# Reading a Nanobody Interface on a UPF0102 Protein

The target is the UPF0102 protein EYP17_01920 from Bacteria, and the sequence used here may be only one domain of it. The binder is a nanobody, a single antibody domain of 114 residues that reaches its partner mainly through three loops, CDR1, CDR2 and CDR3. Every structure and every outcome below is computed from predicted models of the interface; none is measured.

The target chain reads: MKRTERGKFGEDVAVRWLEGKGIKILAKNFKVRGGEVDLVAQEGDVLAFVEVKTGRPWAFGPPESWVTPRKRKHLVRAARSYLAKNPWDGEVRFDVLAVEVRGDEVHVRHLRDAFRPE

The starting nanobody reads: QVQLQESGGGLVQAGGSLRLSCAASGSGLNIDSAGWYRQAPGKQREFVAISWGDRNFYAGSVKGRFTISRDNAKNTVYLQMNSLEPEDTAVYYCNVFVRGRTYWGQGTQVTVSA

Here is the predicted structure of the unmutated complex.
Amino acid sequence: MKRTERGKFGEDVAVRWLEGKGIKILAKNFKVRGGEVDLVAQEGDVLAFVEVKTGRPWAFGPPESWVTPRKRKHLVRAARSYLAKNPWDGEVRFDVLAVEVRGDEVHVRHLRDAFRPE
Amino acid sequence: QVQLQESGGGLVQAGGSLRLSCAASGSGLNIDSAGWYRQAPGKQREFVAISWGDRNFYAGSVKGRFTISRDNAKNTVYLQMNSLEPEDTAVYYCNVFVRGRTYWGQGTQVTVSA
Repeated sequence: MKRTERGKFGEDVAVRWLEGKGIKILAKNFKVRGGEVDLVAQEGDVLAFVEVKTGRPWAFGPPESWVTPRKRKHLVRAARSYLAKNPWDGEVRFDVLAVEVRGDEVHVRHLRDAFRPE
Repeated sequence: QVQLQESGGGLVQAGGSLRLSCAASGSGLNIDSAGWYRQAPGKQREFVAISWGDRNFYAGSVKGRFTISRDNAKNTVYLQMNSLEPEDTAVYYCNVFVRGRTYWGQGTQVTVSA
């Protein structure tokens, strides 16, 4: 699977995974200058900004490494811009959804609250 | 609007087979991708299979036993389930993407008895 196809596949799987859990998808591929987030989702009273990672199982490393400091800054910037246009009184959370692919086998891991902005 | 109708569920003995169907209806259908999910009592809904592009993908627990397929002329998605086990007992849900939007079926019950 080519790199560009992998990203689109991962997003499709992520949307299905989240919707299957009763989580509403509010926006996809939200971008601003210096920031972007793959999915903006609502889980009950929580607004989650979700980064989707797709790859082979061994390519992810330990959970604490899934979102680099640079990616965290980009996610926070996108989240702040989204919230300026879409006020939210409830909890805000930053998640990672890992779509692991080995051959024709897929496994999904959802890391809620992957980091807290400072 | 897109509507999904699942069929083919039922009661089957362990080792048996079932074929689920999911017929999509609506105007201007172009199914980008399709999949099957299932939910056992007291458990979270889990991924079973997805047909994406010209490739098919499976959860590890069903690989080799289940086969997803599509008939694009009929806008129908199938799940052939062989060598069924009691652990496969669940409500099975069909899902499709059409023009970047997801649509879910109402589910069909599959019960595998020992």

Numbers count along each chain as shown, not by an antibody numbering scheme.

The site on the target is built mostly from helices, with Glu5, Lys8, Phe9, Asp12, Val15, Arg16, Glu19 and Lys21 among the residues facing the binder. A strand adds Val101 and Val106, and a loop adds Gly103 and Asp104. It is a mixed surface: greasy patches around Phe9 and Val106, and charges of both signs nearby.

In the starting design, the binder's CDR2 covers the greasy part. Its Trp52 packs on target Phe9 and hydrogen-bonds to Asp12, while its Phe57 packs on Met1, Phe9, Val101, Asp104 and Val106. The binder's CDR1 and CDR3 work around target Arg16, and framework residues such as Trp104 and Lys63 reach Glu19 and Asp104.

## Trial 1: N95Q and T102H

Our model suggests that N95Q and T102H, both in CDR3, together hinder recognition of the target. In the starting design, binder Asn95 hydrogen-bonds to and packs on target Arg16, and Gln95 keeps both contacts. Binder Thr102 hydrogen-bonds to and packs on target Glu19; His102 instead hydrogen-bonds to Asp12 and packs on Val15 and Arg16. These contacts don't explain the loss, and the pair cannot be separated. The starting design remains the best design so far.

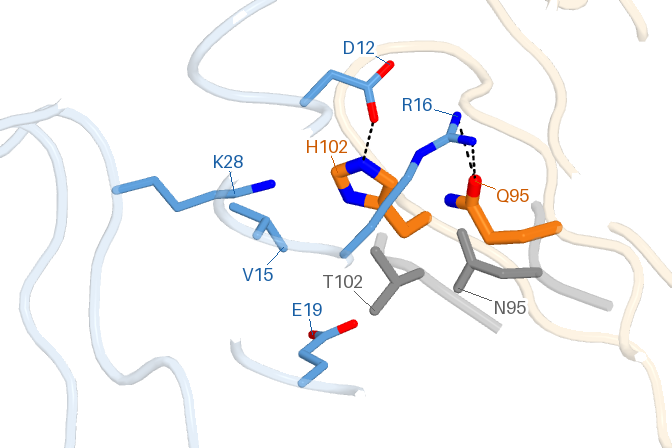
Close-up of N95Q and T102H near target Asp12, Arg16 and Glu19, with the old side chains gray, the new ones orange and the target's residues blue. Only one of the repeated predictions is pictured each time, with dashes for its possible hydrogen bonds; some don't hold up in repeat predictions, and the text doesn't count them.

## Trial 2: Y58F

Now, when it comes to Y58F, a CDR2 change, predicted binding to the target stays about where it was. Binder residue 58 pairs backbone to backbone with target Asp104 and Val106, and those hydrogen bonds survive the change. Phe differs from Tyr only by lacking the hydroxyl, which has no listed contact here, so its absence probably costs little. The change is not carried forward.

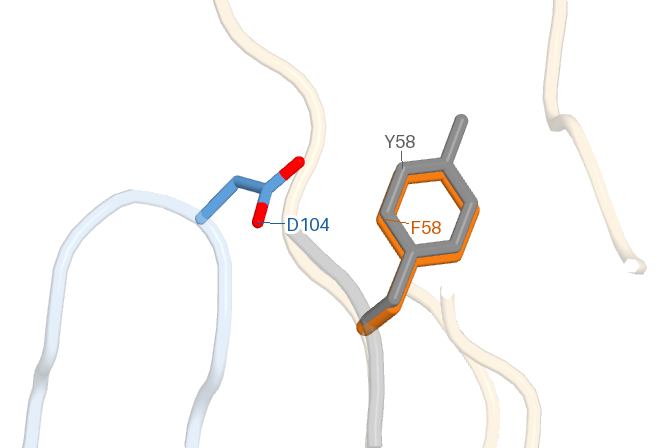
Close-up of Y58F beside target Asp104.

## Trial 3: N56Q and T102Y

The predicted binding of the variant with N56Q in CDR2 and T102Y in CDR3 outperforms the best design so far. Binder residue 56 only grazes target Asp104, before and after. At 102, Thr's contacts with Glu19 give way to a Tyr that hydrogen-bonds to Asp12 and packs on Asp12, Val15 and Arg16.

There are costs: binder Arg55 loses its hydrogen bond to the backbone of Gly103, Phe97 its packing on Asp12, and Gly100 its backbone hydrogen bond to Lys28. A large aromatic side chain that can also hydrogen-bond may repay them, though the two changes came together. Both are carried forward.

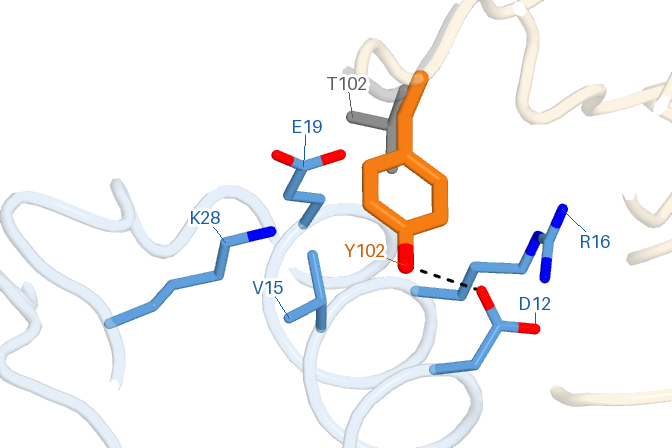
Close-up of T102Y near target Asp12, Val15 and Arg16.

## Trial 4: S33T and Y58W

Outcome of S33T in CDR1 and Y58W in CDR2: the pair is predicted to destabilize the complex with the target severely. In the best design so far, binder Ser33 hydrogen-bonds to target Asp12 and Arg16, and also to Arg16 through its backbone. Tyr58 holds its backbone pairing with Asp104 and Val106. With both changes, the model no longer settles on a reliable placement, so there are no new contacts to read. Both new side chains are bulkier, and crowding is a possible cause. Neither is kept.

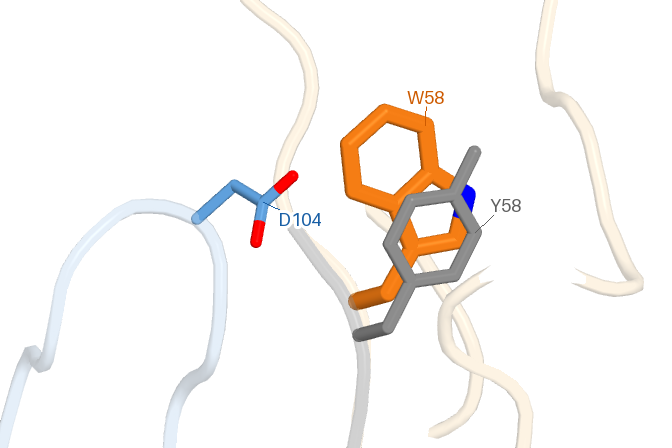
Close-up of Y58W beside target Asp104.

## Trial 5: I50Y, Y58L and Y102F

The binder bearing I50Y and Y58L in CDR2 and Y102F in CDR3 is predicted to underperform the best design so far by a wide margin. Before the changes, binder Ile50 lightly touches target Phe9 and Val13, Tyr58 makes its backbone pairing, and Tyr102 hydrogen-bonds to Asp12 while packing on its neighbours. Afterwards the predicted binding pose is unreliable. Phe102 cannot make the side-chain hydrogen bond to Asp12, which may contribute, but three changes at once leave the blame unassigned. The best design so far stands.

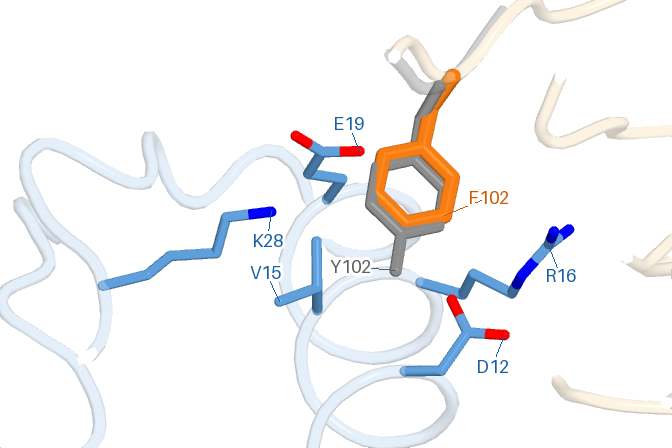
Close-up of Y102F near target Asp12, Val15 and Arg16.

## Trial 6: F57W and F97Y

The complex between the target and the variant with F57W in CDR2 and F97Y in CDR3 is predicted to bind less tightly than the best design so far. Trp57 still packs on target Met1, Phe9, Asp104 and Val106 but loses Val101. Residue 97 touches the target only lightly either way, shifting from Asp12 and Arg16 to Arg16 and Lys28.

Elsewhere, binder Trp52 gains a hydrogen bond to Asp12 and Asn95 a backbone hydrogen bond to Arg16, yet the prediction still falls. The larger Trp may suit the greasy patch less well than Phe. Neither change is kept.

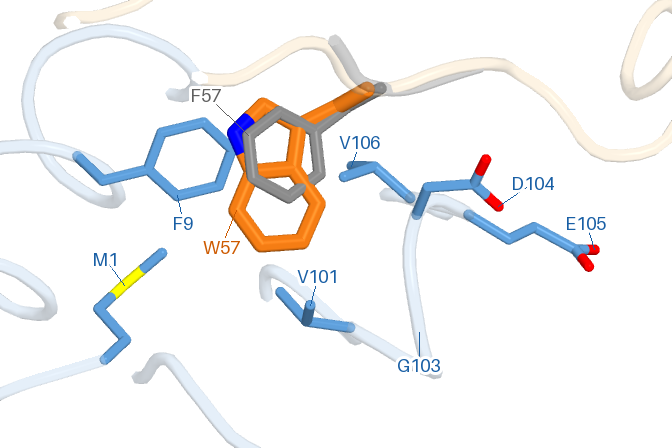
Close-up of F57W against target Met1, Phe9, Val101 and Val106.

## Trial 7: Y58F, R99G and R101N

Our model suggests that Y58F in CDR2, with R99G and R101N in CDR3, enhances recognition of the target. Phe58 keeps the backbone pairing with target Asp104 and Val106 and now packs on Asp104 as well. Binder residues 99 and 101 have no steady target contact before or after. Since Y58F alone came out about level on an earlier background, the loop changes, or the combination, may matter more, but the contacts don't show how. All three are carried forward.

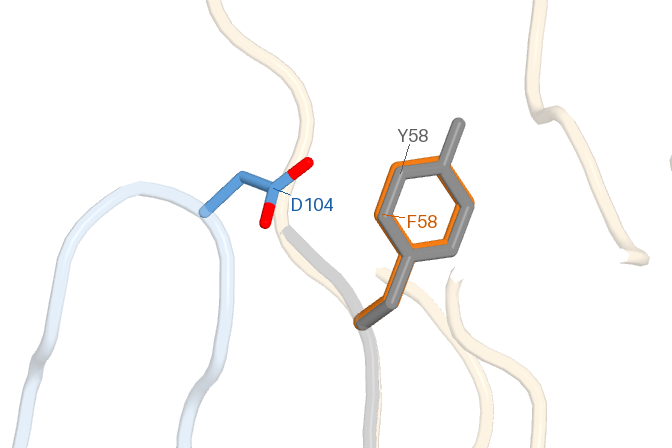
Close-up of Y58F beside target Asp104.

## Trial 8: A34V and F58Y

Now, when it comes to A34V in CDR1 with F58Y in CDR2, predicted binding to the target gets worse. F58Y restores the earlier Tyr, which keeps the backbone pairing and the packing on target Asp104. Residue 34 grazes Arg16 with either side chain. The one listed loss is binder Ile50's packing on Arg16. Val34 is bulkier than Ala and might disturb its surroundings, but the contacts don't settle the matter. Phe58 and Ala34 stay.

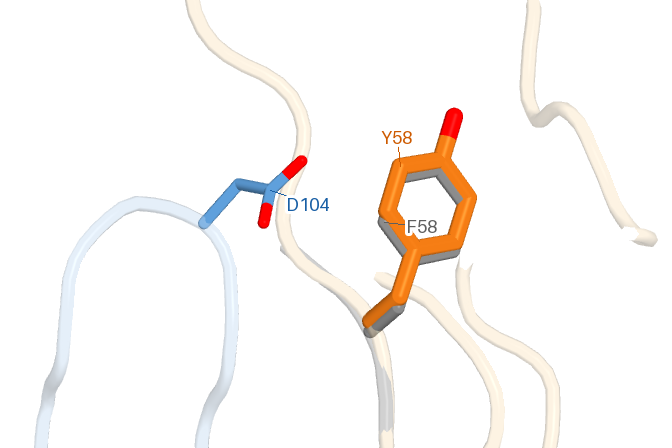
Close-up of F58Y beside target Asp104.

## Trial 9: Q56K and N95D

The predicted binding of the variant with Q56K in CDR2 and N95D in CDR3 falls far below that of the best design so far. On paper the contacts improve. Asp95 trades Asn's hydrogen bond to target Arg16 for a salt bridge and still packs there; binder Arg45 gains a hydrogen bond to the backbone of Gly20, and Trp52 one to Asp12. Lys56 only grazes Asp104, as Gln56 did.

One possible reason for the drop is that the new negative charge joins a region already holding the target's acidic Asp12 and Glu19. Neither change is kept.

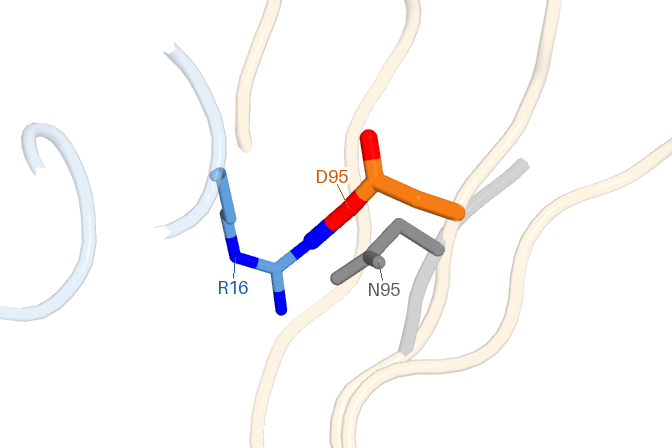
Close-up of N95D facing target Arg16.

## Trial 10: A34Y and N95D

Outcome of A34Y in CDR1 and N95D in CDR3: the pair is predicted to destabilize the complex with the target strongly. Asp95 again forms a salt bridge with target Arg16, and Tyr34 merely grazes that residue. Binder Tyr37 now packs on Trp17, Trp52 hydrogen-bonds to Asp12, and Gly100 regains its backbone hydrogen bond to Lys28. Against this, Tyr102 loses its hydrogen bond to Asp12. That loss may matter, but the contact list as a whole does not account for so large a fall. The best design so far is unchanged.

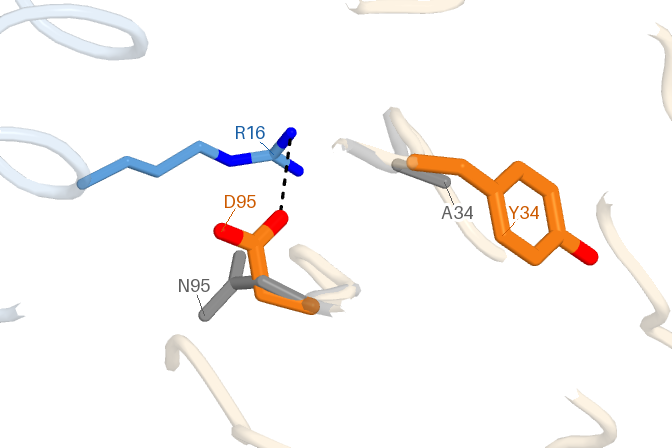
Close-up of N95D and A34Y near target Arg16.

## Trial 11: I50N and Y102R

The binder bearing I50N in CDR2 and Y102R in CDR3 is predicted to underperform the best design so far by a wide margin. Binder Ile50 had packed on target Phe9 and Arg16, and Tyr102 had hydrogen-bonded to Asp12 and packed on Asp12, Val15 and Arg16. The altered binder has no dependable predicted placement. Asn is a poor match for greasy Phe9, and Arg102 would bring positive charge towards Arg16; either could contribute. Both changes are dropped.

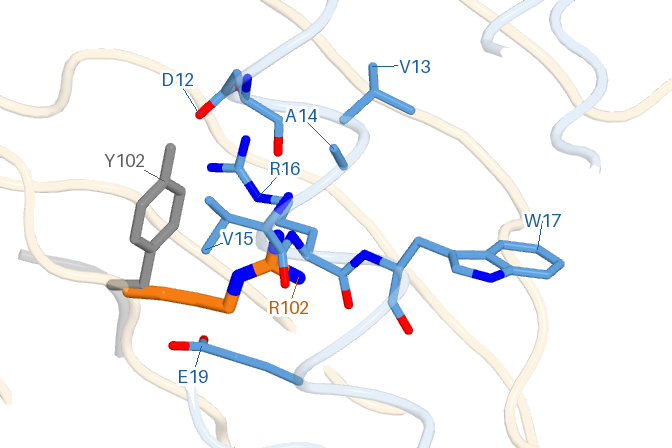
Close-up of Y102R, laid onto the earlier design's pose, near target Asp12, Val15 and Arg16.

## Trial 12: Q56N and N95E

The complex between the target and the variant with Q56N in CDR2 and N95E in CDR3 is predicted to bind far less tightly than the best design so far. Gln56 had only grazed target Asp104, whereas Asn95 had hydrogen-bonded to and packed on Arg16. With the changes, the model cannot place the binder with any certainty. Glu95 introduces a negative charge, as Asp95 did, and nearby acidic target residues may again be unfavorable. Neither change is kept.

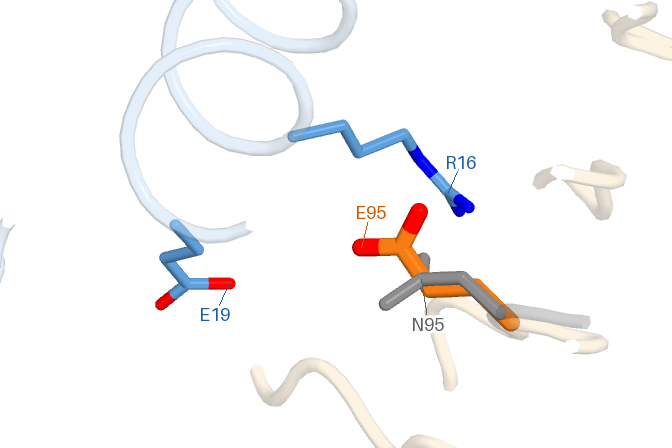
Close-up of N95E near target Arg16 and Glu19.

## Trial 13: S33G, F97V and Y102F

Our model suggests that S33G in CDR1, with F97V and Y102F in CDR3, greatly hinders recognition of the target. Binder Ser33 and Tyr102 both hydrogen-bond to target Asp12, and Ser33 also to Arg16; Phe97 touches the two only lightly. No trustworthy pose emerges afterwards. Gly33 and Phe102 both lack the hydroxyl of the residue they replace, so lost polar contacts are a plausible cause, though not an isolated one. The best design so far holds.

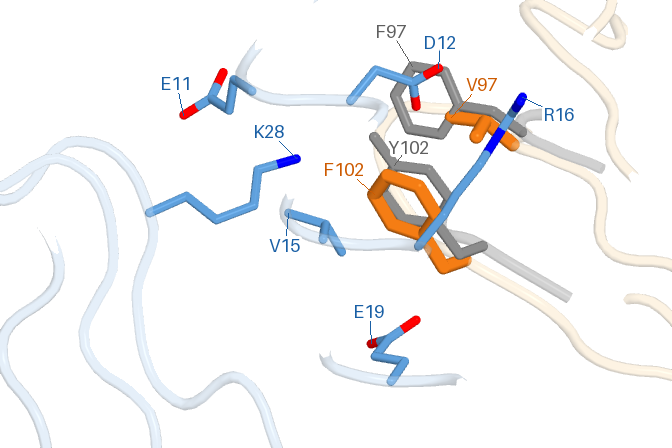
Close-up of Y102F and F97V near target Asp12, Val15 and Arg16.

## Trial 14: F97K

Now, when it comes to F97K, a single CDR3 change, predicted binding to the target gets better. Phe97 had only brushed target Asp12 and Arg16; Lys97 packs on Asp12 and forms a salt bridge with it. Binder Trp52 also gains a hydrogen bond to Asp12 and Gly100 a backbone hydrogen bond to Lys28, while Ile50 loses its packing on Arg16. Placing a positive charge against an acidic residue likely drives the gain. The change is carried forward.

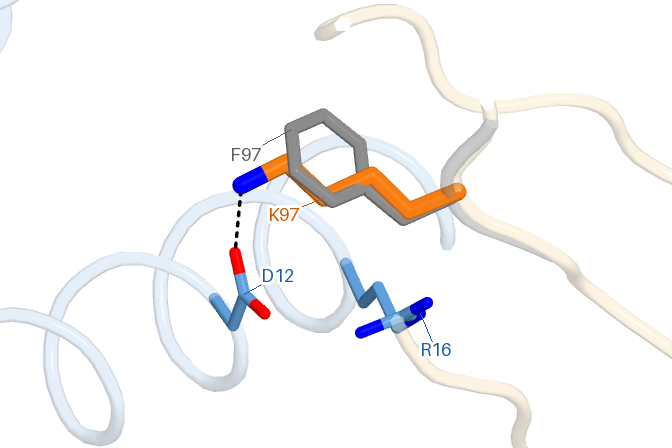
Close-up of F97K reaching target Asp12, with Arg16 nearby.

## Trial 15: F58N, V96M and K97R

The predicted binding of the variant with F58N in CDR2 and V96M and K97R in CDR3 falls far below that of the best design so far. Asn58 keeps the backbone pairing with target Asp104 and Val106, and residue 96 grazes Arg16 either way. Arg97, though still positive, only brushes Asp12 and Arg16, and the salt bridge is gone. Binder Lys63 also loses its packing on Asp104. The missing salt bridge may be part of the reason, but the three changes are not separated. None is kept.

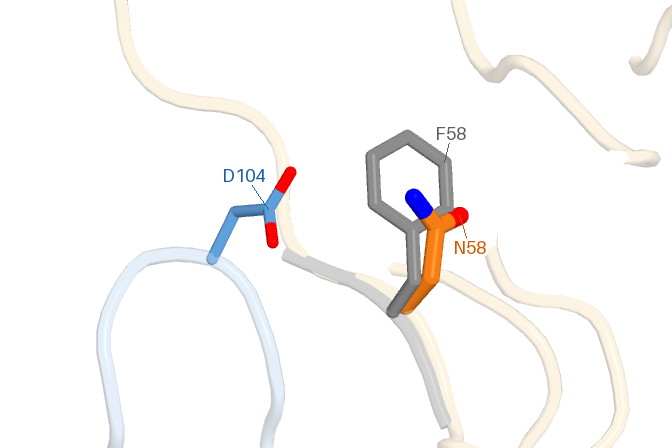
Close-up of F58N beside target Asp104.

## Trial 16: W52S and Y102F

Outcome of W52S in CDR2 and Y102F in CDR3: the pair is predicted to destabilize the complex with the target severely. Trp52 had packed on target Glu5, Lys8, Phe9 and Asp12 and hydrogen-bonded to Asp12; Ser52 packs only on Phe9. Phe102 keeps Tyr's packing but not its hydrogen bond to Asp12. Binder Ser33 also loses its hydrogen bond to Asp12, and Ile50 its packing on Phe9. Small Ser cannot cover what Trp covered, which probably accounts for part of the fall. Neither change is kept.

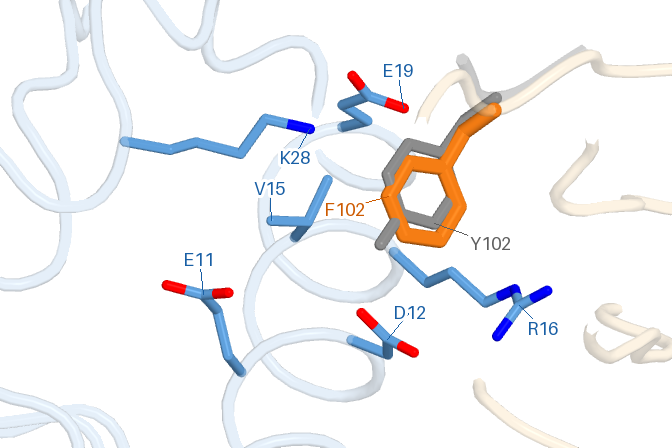
Close-up of Y102F near target Asp12, Val15 and Arg16.

## The best design overall

The design from Trial 14 is the overall best. It carries N56Q, Y58F, F97K, R99G, R101N and T102Y, and is predicted to bind far better than the starting nanobody, with a confidently modelled interface.

Its sequence reads: QVQLQESGGGLVQAGGSLRLSCAASGSGLNIDSAGWYRQAPGKQREFVAISWGDRQFFAGSVKGRFTISRDNAKNTVYLQMNSLEPEDTAVYYCNVKVGGNYYWGQGTQVTVSA

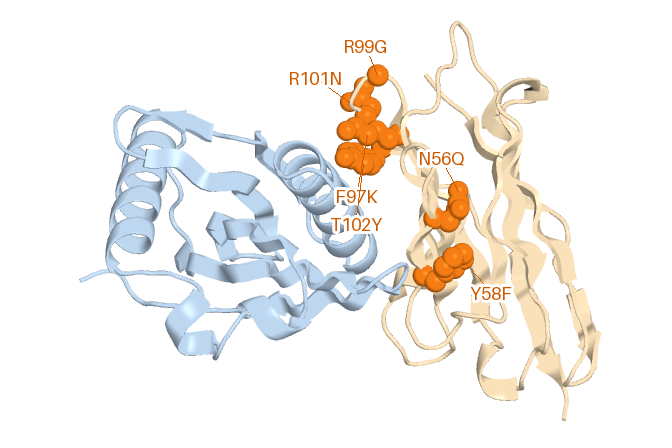
The whole final complex, with the target pale blue, the binder pale orange and the side chains that differ from the start shown as orange spheres.

## What this target wants from a binder

The predictions favor a binder that meets target Asp12 with several polar or positive partners. Lys at 97 has the clearest support, because it was tested alone. Tyr at 102 suits the same area by combining a broad aromatic face with a hydrogen bond; variants with His, Phe or Arg there all fared worse, though always alongside other changes. Ser33 adds hydrogen bonds to Asp12 and Arg16, and both combinations that replaced it fell far behind.

Around target Arg16, the predictions favor neutral Asn at 95. Gln, Asp and Glu each appeared in losing pairs, and Asp lost twice despite its salt bridge. A new ionic contact is therefore no guarantee of a better complex, and acidic residues look best avoided here.

The greasy patch around target Phe9 calls for large, nonpolar surface: Trp at 52, Phe at 57 and Ile at 50. At 58, Phe and Tyr look nearly interchangeable, since the backbone does the pairing with Asp104 and Val106, while combinations with Trp, Leu or Asn fared much worse. Framework residues Arg45, Lys63 and Trp104 also hold steady contacts, but they were never varied, so their importance remains untested.